User: The target is FlgB, a rod protein of the bacterial flagellar basal body.

Target sequence: MSLFDSTQLALETAMRGASMRQELLTNNLANINTPGYQRQDLDFHSALKSAQASGVDPTEVSFRPSTDPTRTVRADGSGLDADQESATLAKNTLEYQALVQVLGARNTIMQIAMGVR

Starting nanobody: QVQLVESGGGLVQPGGSLRLSCAASGFTSEGDTILAMGWFRQAPGQGLEAVAAILVVIELTYYADSVKGRFTISRDNSKNTLYLQMNSLRAEDTAVYYCAALLSDRRNRGRPSDYWGQGTLVTVSS

Structure prediction before any mutation:
Amino acid sequence: MSLFDSTQLALETAMRGASMRQELLTNNLANINTPGYQRQDLDFHSALKSAQASGVDPTEVSFRPSTDPTRTVRADGSGLDADQESATLAKNTLEYQALVQVLGARNTIMQIAMGVR
Amino acid sequence: QVQLVESGGGLVQPGGSLRLSCAASGFTSEGDTILAMGWFRQAPGQGLEAVAAILVVIELTYYADSVKGRFTISRDNSKNTLYLQMNSLRAEDTAVYYCAALLSDRRNRGRPSDYWGQGTLVTVSS
Repeated sequence: MSLFDSTQLALETAMRGASMRQELLTNNLANINTPGYQRQDLDFHSALKSAQASGVDPTEVSFRPSTDPTRTVRADGSGLDADQESATLAKNTLEYQALVQVLGARNTIMQIAMGVR
Repeated sequence: QVQLVESGGGLVQPGGSLRLSCAASGFTSEGDTILAMGWFRQAPGQGLEAVAAILVVIELTYYADSVKGRFTISRDNSKNTLYLQMNSLRAEDTAVYYCAALLSDRRNRGRPSDYWGQGTLVTVSS
């Protein structure tokens, strides 16, 4: 298997994972005051690392959102920290933007690493 | 200015081992982000071949088929140093080995730029 095939598929899969996580984190903020709402998140990094260690095709990785019952919005509005959720969302946005930069790079190192030449 | 300096090359017998190092310096912590790093090689009369890479963004490693199981790429974040452990060396591994990095470079308005070291020679011969 060439270095390019595995790398490009993993990057595309990571972008899908980051995009899915973005939606979950956005929903957390949208429901910051919704009693009974349970915080959602996605650890796509661990899923990709496990697939690589097992030799599984990155495109076959299944992302499964998780909930944390201890992070449930209560009737008084407590349970989630809006500042922490905003910071996590911003970090995920930066990761997504970095993945887009790597995948779209046309410089020599990425073209060779992706197997274009 | 960003600099990559390779070391650890030399002459080794078939079946032997070498560990290459690449020290990275000259980037700013706030304006420059390492997106990927890798090792490349060029044998005499041949083109440049990717050997191994780390995608720093997602912390995954990749290897050329010809070196899988024999070479290990790793990185020491505290020293900004990239390593290539080369075991079970063969004559066909003889090449100049280059360290390379892909950065989101502040001077290029954050657009990715690649940087290359000067290379270190590895010779595998009896």

Where is the site?

Model: It is largely helical, including target residues 3 to 14, 45 to 52 and 94 to 113. All structures and outcomes here are computed predictions, unverified by measurement. Numbering is sequential along each chain, with no antibody scheme. Each candidate swaps binder residues in the baseline, the best design so far.

User: S104 in CDR3 hydrogen-bonds to target Q101. Does S to R at position 104 gain or lose affinity?

Model: Neither; predicted affinity is about unchanged, so the baseline stays. Arginine rests against Q101 without that bond, while binder D114 gains one to target N107, possibly compensating.

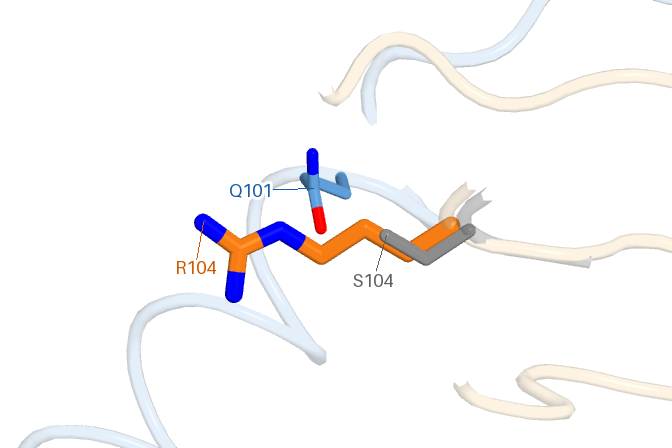
S to R at position 104, with the old side chain gray, the new one orange and target Q101 blue. Here and below, any dashes link polar atoms that lie close in one sampled model; only those that persist from model to model count as bonds in the text.

User: In CDR3, G110 makes a backbone hydrogen bond to target Q101, and D114 contacts target N107 and I109. With G to L at position 110 and D to I at position 114, is the binder less sticky?

Model: No, it is predicted to be far stickier and becomes the baseline. I114 lies against target A105, T108 and I109. L110 only grazes Q101, whose backbone bond passes to binder R109. Binder A50 gains target F4, while binder L48 loses target I112. Isoleucine probably suits its largely nonpolar patch better than aspartate, though neither swap is isolated.

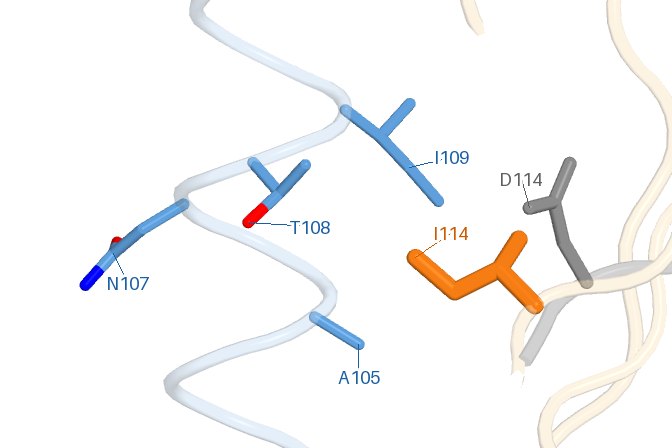
D to I at position 114, beside target A105, N107, T108 and I109.

User: R106 in CDR3 has no lasting target contact. Can R to K at position 106 out-bind the baseline?

Model: No, the prediction is a tie, so arginine stays. Lysine also makes no lasting contact and keeps the charge, which likely explains it.

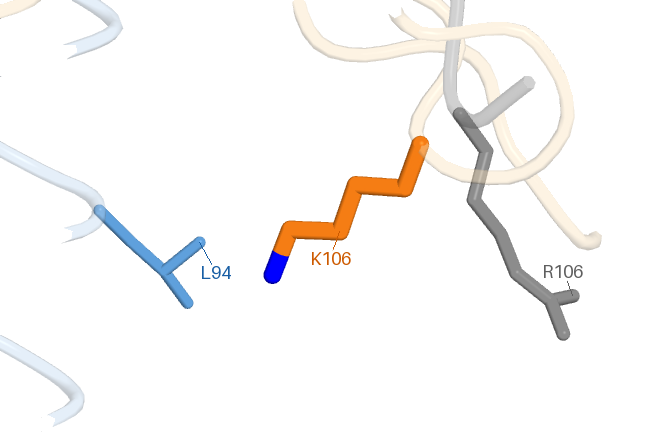
R to K at position 106, near target L94.

User: I58 in CDR2 brushes target A10, A14 and L99. Tell me whether I to M at position 58 gains or loses affinity.

Model: It loses much of its predicted affinity and is dropped. No reliable bound structure emerges, so contacts cannot explain the loss.

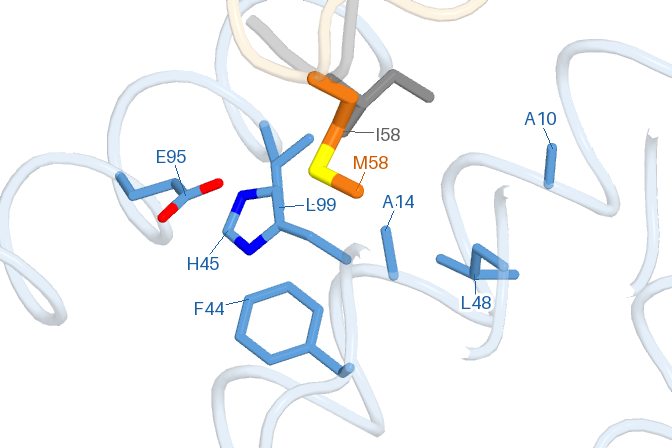
I to M at position 58, among target A10, A14, H45 and L99.

User: R109 in CDR3 has that backbone bond to target Q101. Does R to L at position 109 make the binder less sticky?

Model: No, it is modelled as stickier, and this is the new baseline. Leucine keeps the bond and reaches target L94, probably adding hydrophobic burial.

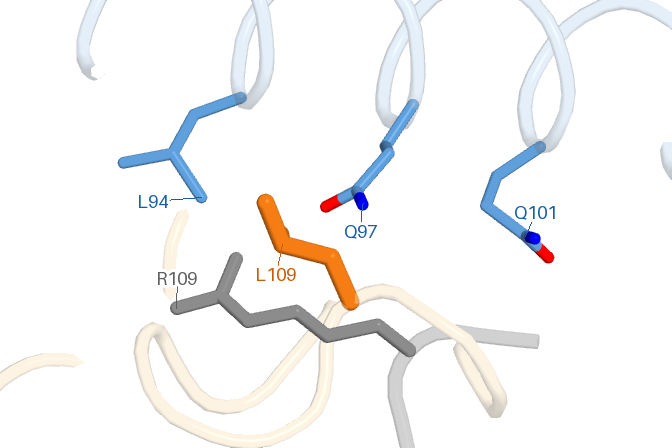
R to L at position 109, beside target L94, Q97 and Q101.

User: P112 in CDR3 sits against target Q101. Can P to A at position 112 out-bind the baseline?

Model: Yes, it is predicted to, and the swap carries forward. Alanine still meets Q101. Binder L110 gains a backbone bond to Q101 and binder L35 reaches target A98, while binder I58 loses target H45. Removing proline's ring may let the loop settle better.

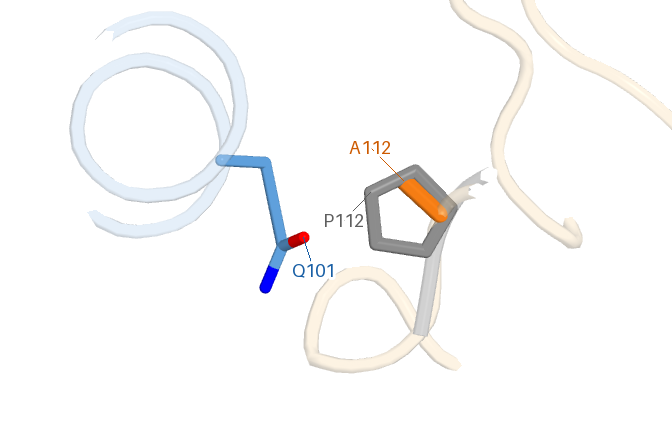
P to A at position 112, beside target Q101.

User: L60 in CDR2 contacts target L48 and K49, and I114 contacts target A105, T108 and I109. Do L to Q at position 60 and I to V at position 114 gain or lose affinity?

Model: Predicted affinity falls sharply, and both are dropped. Q60 hydrogen-bonds to the backbone of target L48 and meets target Q52, while V114 retains only I109. Lost nonpolar contact at either position could be responsible.

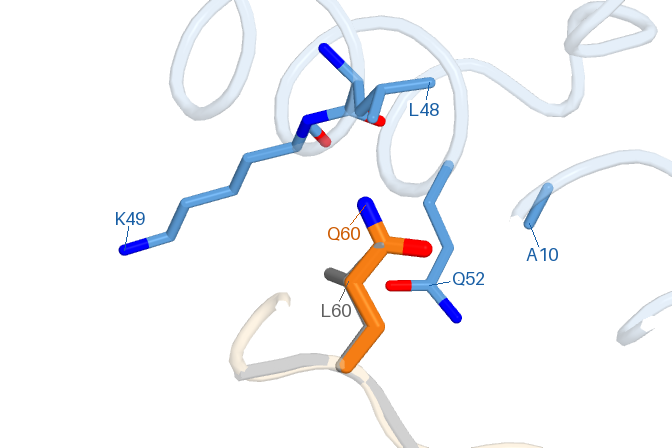
L to Q at position 60, near target L48, K49 and Q52.

User: Binder L109 touches target L94 and Q101, and binder A112 touches Q101. With L to K at position 109 and A to V at position 112, is the binder less sticky?

Model: Yes, far less by prediction, so the baseline holds. Lysine keeps the backbone bond but loses L94, and valine still meets Q101. The lost contact or valine's bulk may be the cause.

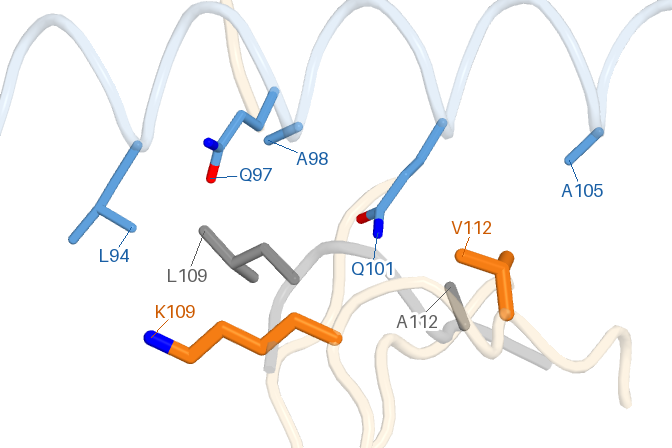
L to K at position 109 and A to V at position 112, near target L94, Q101 and A105.

User: A36 in CDR1 lightly contacts target V102. Can A to D at position 36 out-bind the baseline?

Model: No, it is predicted to fall far short, so alanine stays. Aspartate skims target L11, V102 and R106. Binder I58 gains target A10, L11 and A14, but binder L35, L109 and L110 lose their links to target A98, L94 and Q101, respectively. A charge in mostly nonpolar surroundings may shift the binder.

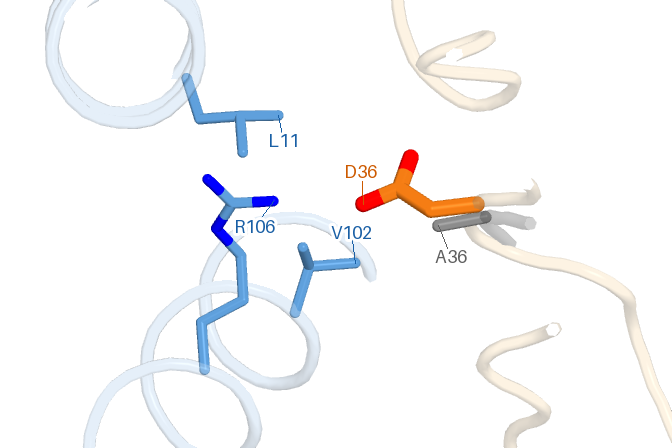
A to D at position 36, near target L11, V102 and R106.

User: In CDR3, L109 leans on target L94 and R111 grazes target Q101. Do L to V at position 109 and R to Y at position 111 gain or lose affinity?

Model: Neither; computed affinity is similar, and the baseline stays. Valine keeps the backbone bond and meets target Q97 and A98, perhaps making up for L94. Tyrosine finds no lasting contact.

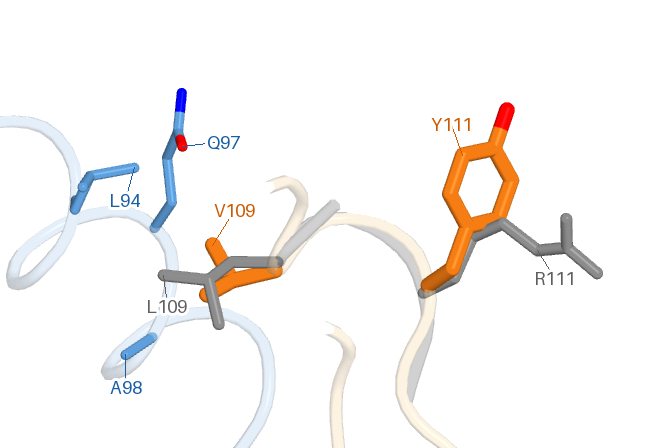
L to V at position 109 and R to Y at position 111, near target L94, Q97 and A98.

User: Y62 in CDR2 lies along target L3, S6, T7 and A10. Does Y to W at position 62 make the binder less sticky?

Model: Yes, it is predicted to be much less sticky, so tyrosine stays. The binder's placement becomes uncertain. The larger ring may not fit against this helix.

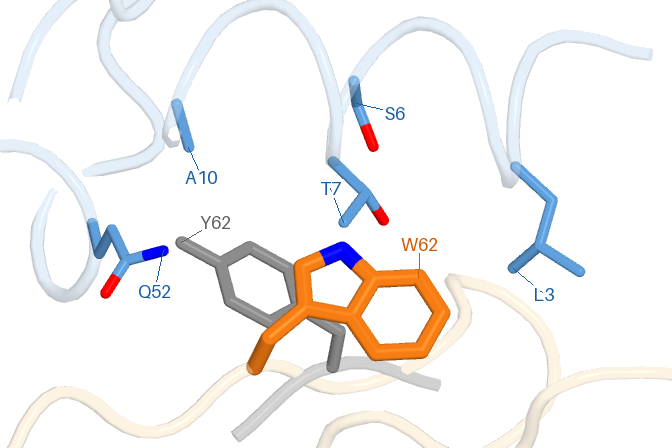
Y to W at position 62, beside target L3, S6, T7 and A10.

User: Binder L110 contacts target Q97 and has a backbone bond to target Q101. Can L to D at position 110 out-bind the baseline?

Model: No, it ties in prediction and is not kept. Aspartate only brushes Q101, while binder L109 gains target A98, possibly offsetting the lost contacts.

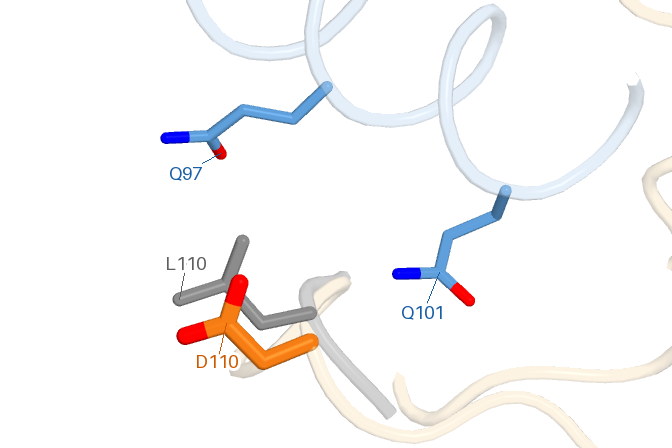
L to D at position 110, beside target Q97 and Q101.

User: From those same leucine contacts, does L to Q at position 110 gain or lose affinity?

Model: Neither; expected affinity is about level, so leucine stays. Glutamine keeps the backbone bond but loses target Q97, suggesting that contact adds little.

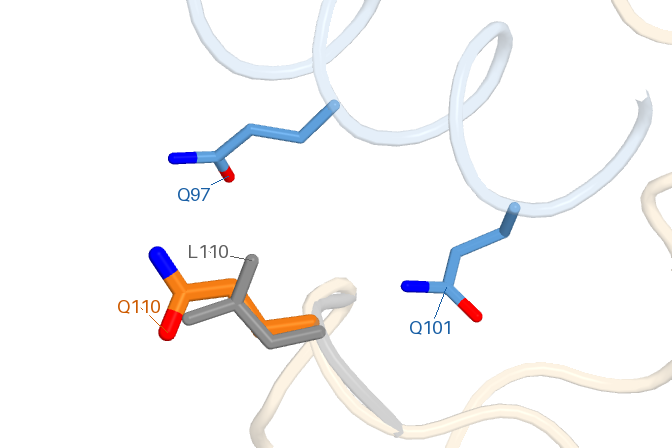
L to Q at position 110, beside target Q97 and Q101.

User: L55 in CDR2 contacts target T7 and L11, and I114 covers target A105, T108 and I109. With L to Q at position 55 and I to Q at position 114, is the binder less sticky?

Model: Yes, predicted binding is far weaker, and neither is kept. No dependable arrangement emerges. Both swaps put polar groups at largely nonpolar patches, so either could be responsible.

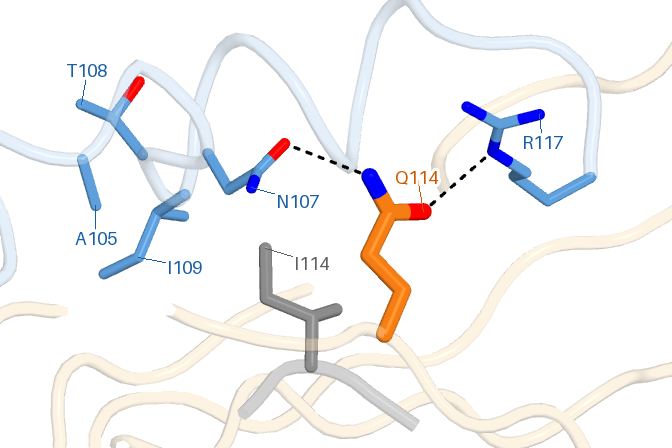
I to Q at position 114, near target A105, T108 and I109.

User: Can L to Q at position 55 alone, replacing the leucine against target T7 and L11, out-bind the baseline?

Model: No, it is predicted to fall far short and is dropped. Placement is again uncertain. This swap suffices for a large loss, probably because target L11 needs a nonpolar partner.

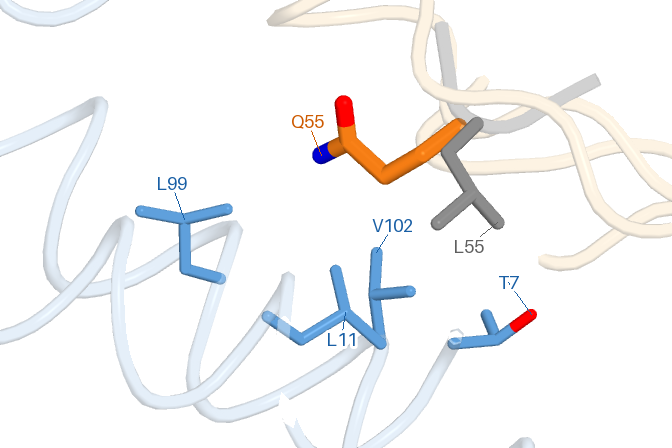
L to Q at position 55, among target T7, L11, L99 and V102.

User: T61 in CDR2 makes a backbone hydrogen bond to target Q52. Does T to L at position 61 gain or lose affinity?

Model: Neither; modelled affinity hardly moves, so threonine stays. Leucine keeps the bond, which presumably depends little on the side chain.

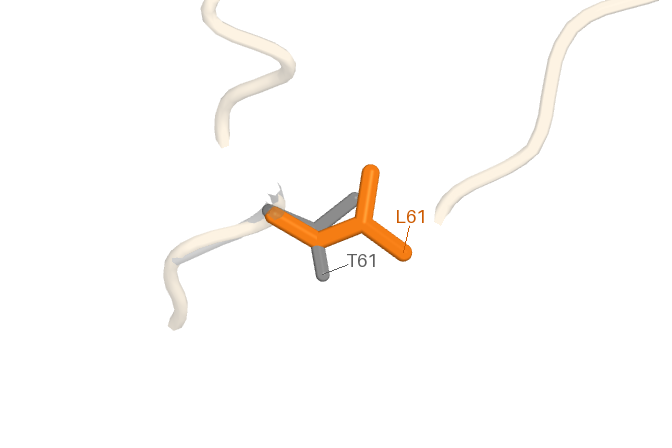
T to L at position 61, with no target residue close enough to draw.

User: Binder L110 meets target Q97 and Q101. Does L to S at position 110 make the binder less sticky?

Model: No, it is predicted to be about equally sticky, and the baseline holds. Serine loses Q97 but keeps the backbone bond, again suggesting this side chain matters little.

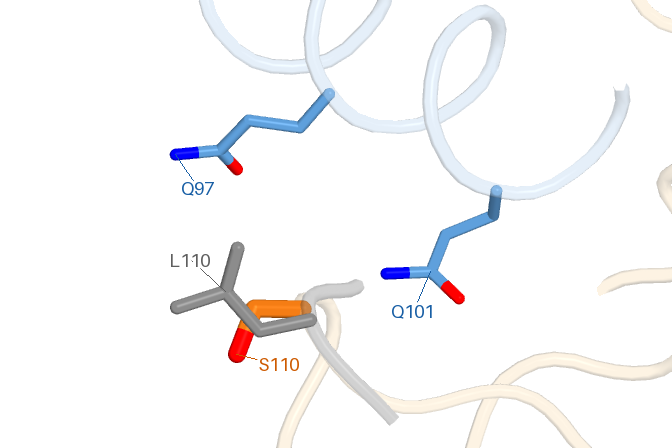
L to S at position 110, beside target Q97 and Q101.

User: Which design is best overall?

Model: It carries R to L at position 109, G to L at position 110, P to A at position 112 and D to I at position 114. It is predicted to bind far better than the start, with a confidently modelled interface.

Final sequence: QVQLVESGGGLVQPGGSLRLSCAASGFTSEGDTILAMGWFRQAPGQGLEAVAAILVVIELTYYADSVKGRFTISRDNSKNTLYLQMNSLRAEDTAVYYCAALLSDRRNLLRASIYWGQGTLVTVSS

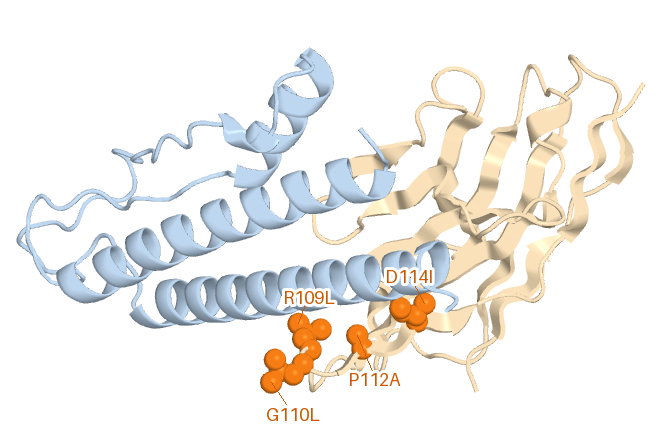
The final complex, with the target pale blue, the binder pale orange and the changed side chains as orange spheres.

User: What does this target want from a binder?

Model: The predictions favor nonpolar side chains fitted against its helices. In CDR3, that means isoleucine at 114 against target A105, T108 and I109, leucine or perhaps valine at 109, and small alanine at 112, with backbone bonding to target Q101. In CDR2, they favor leucine at 55, isoleucine at 58, tyrosine at 62 and probably leucine at 60. Binder E59 forms a salt bridge with target K49, though no swap tests it.

Binder positions 61, 104, 106 and 110 tolerate the swaps tried. The predictions argue against aspartate at 36, glutamine at 55, methionine at 58 and tryptophan at 62, so shape appears to matter alongside hydrophobicity.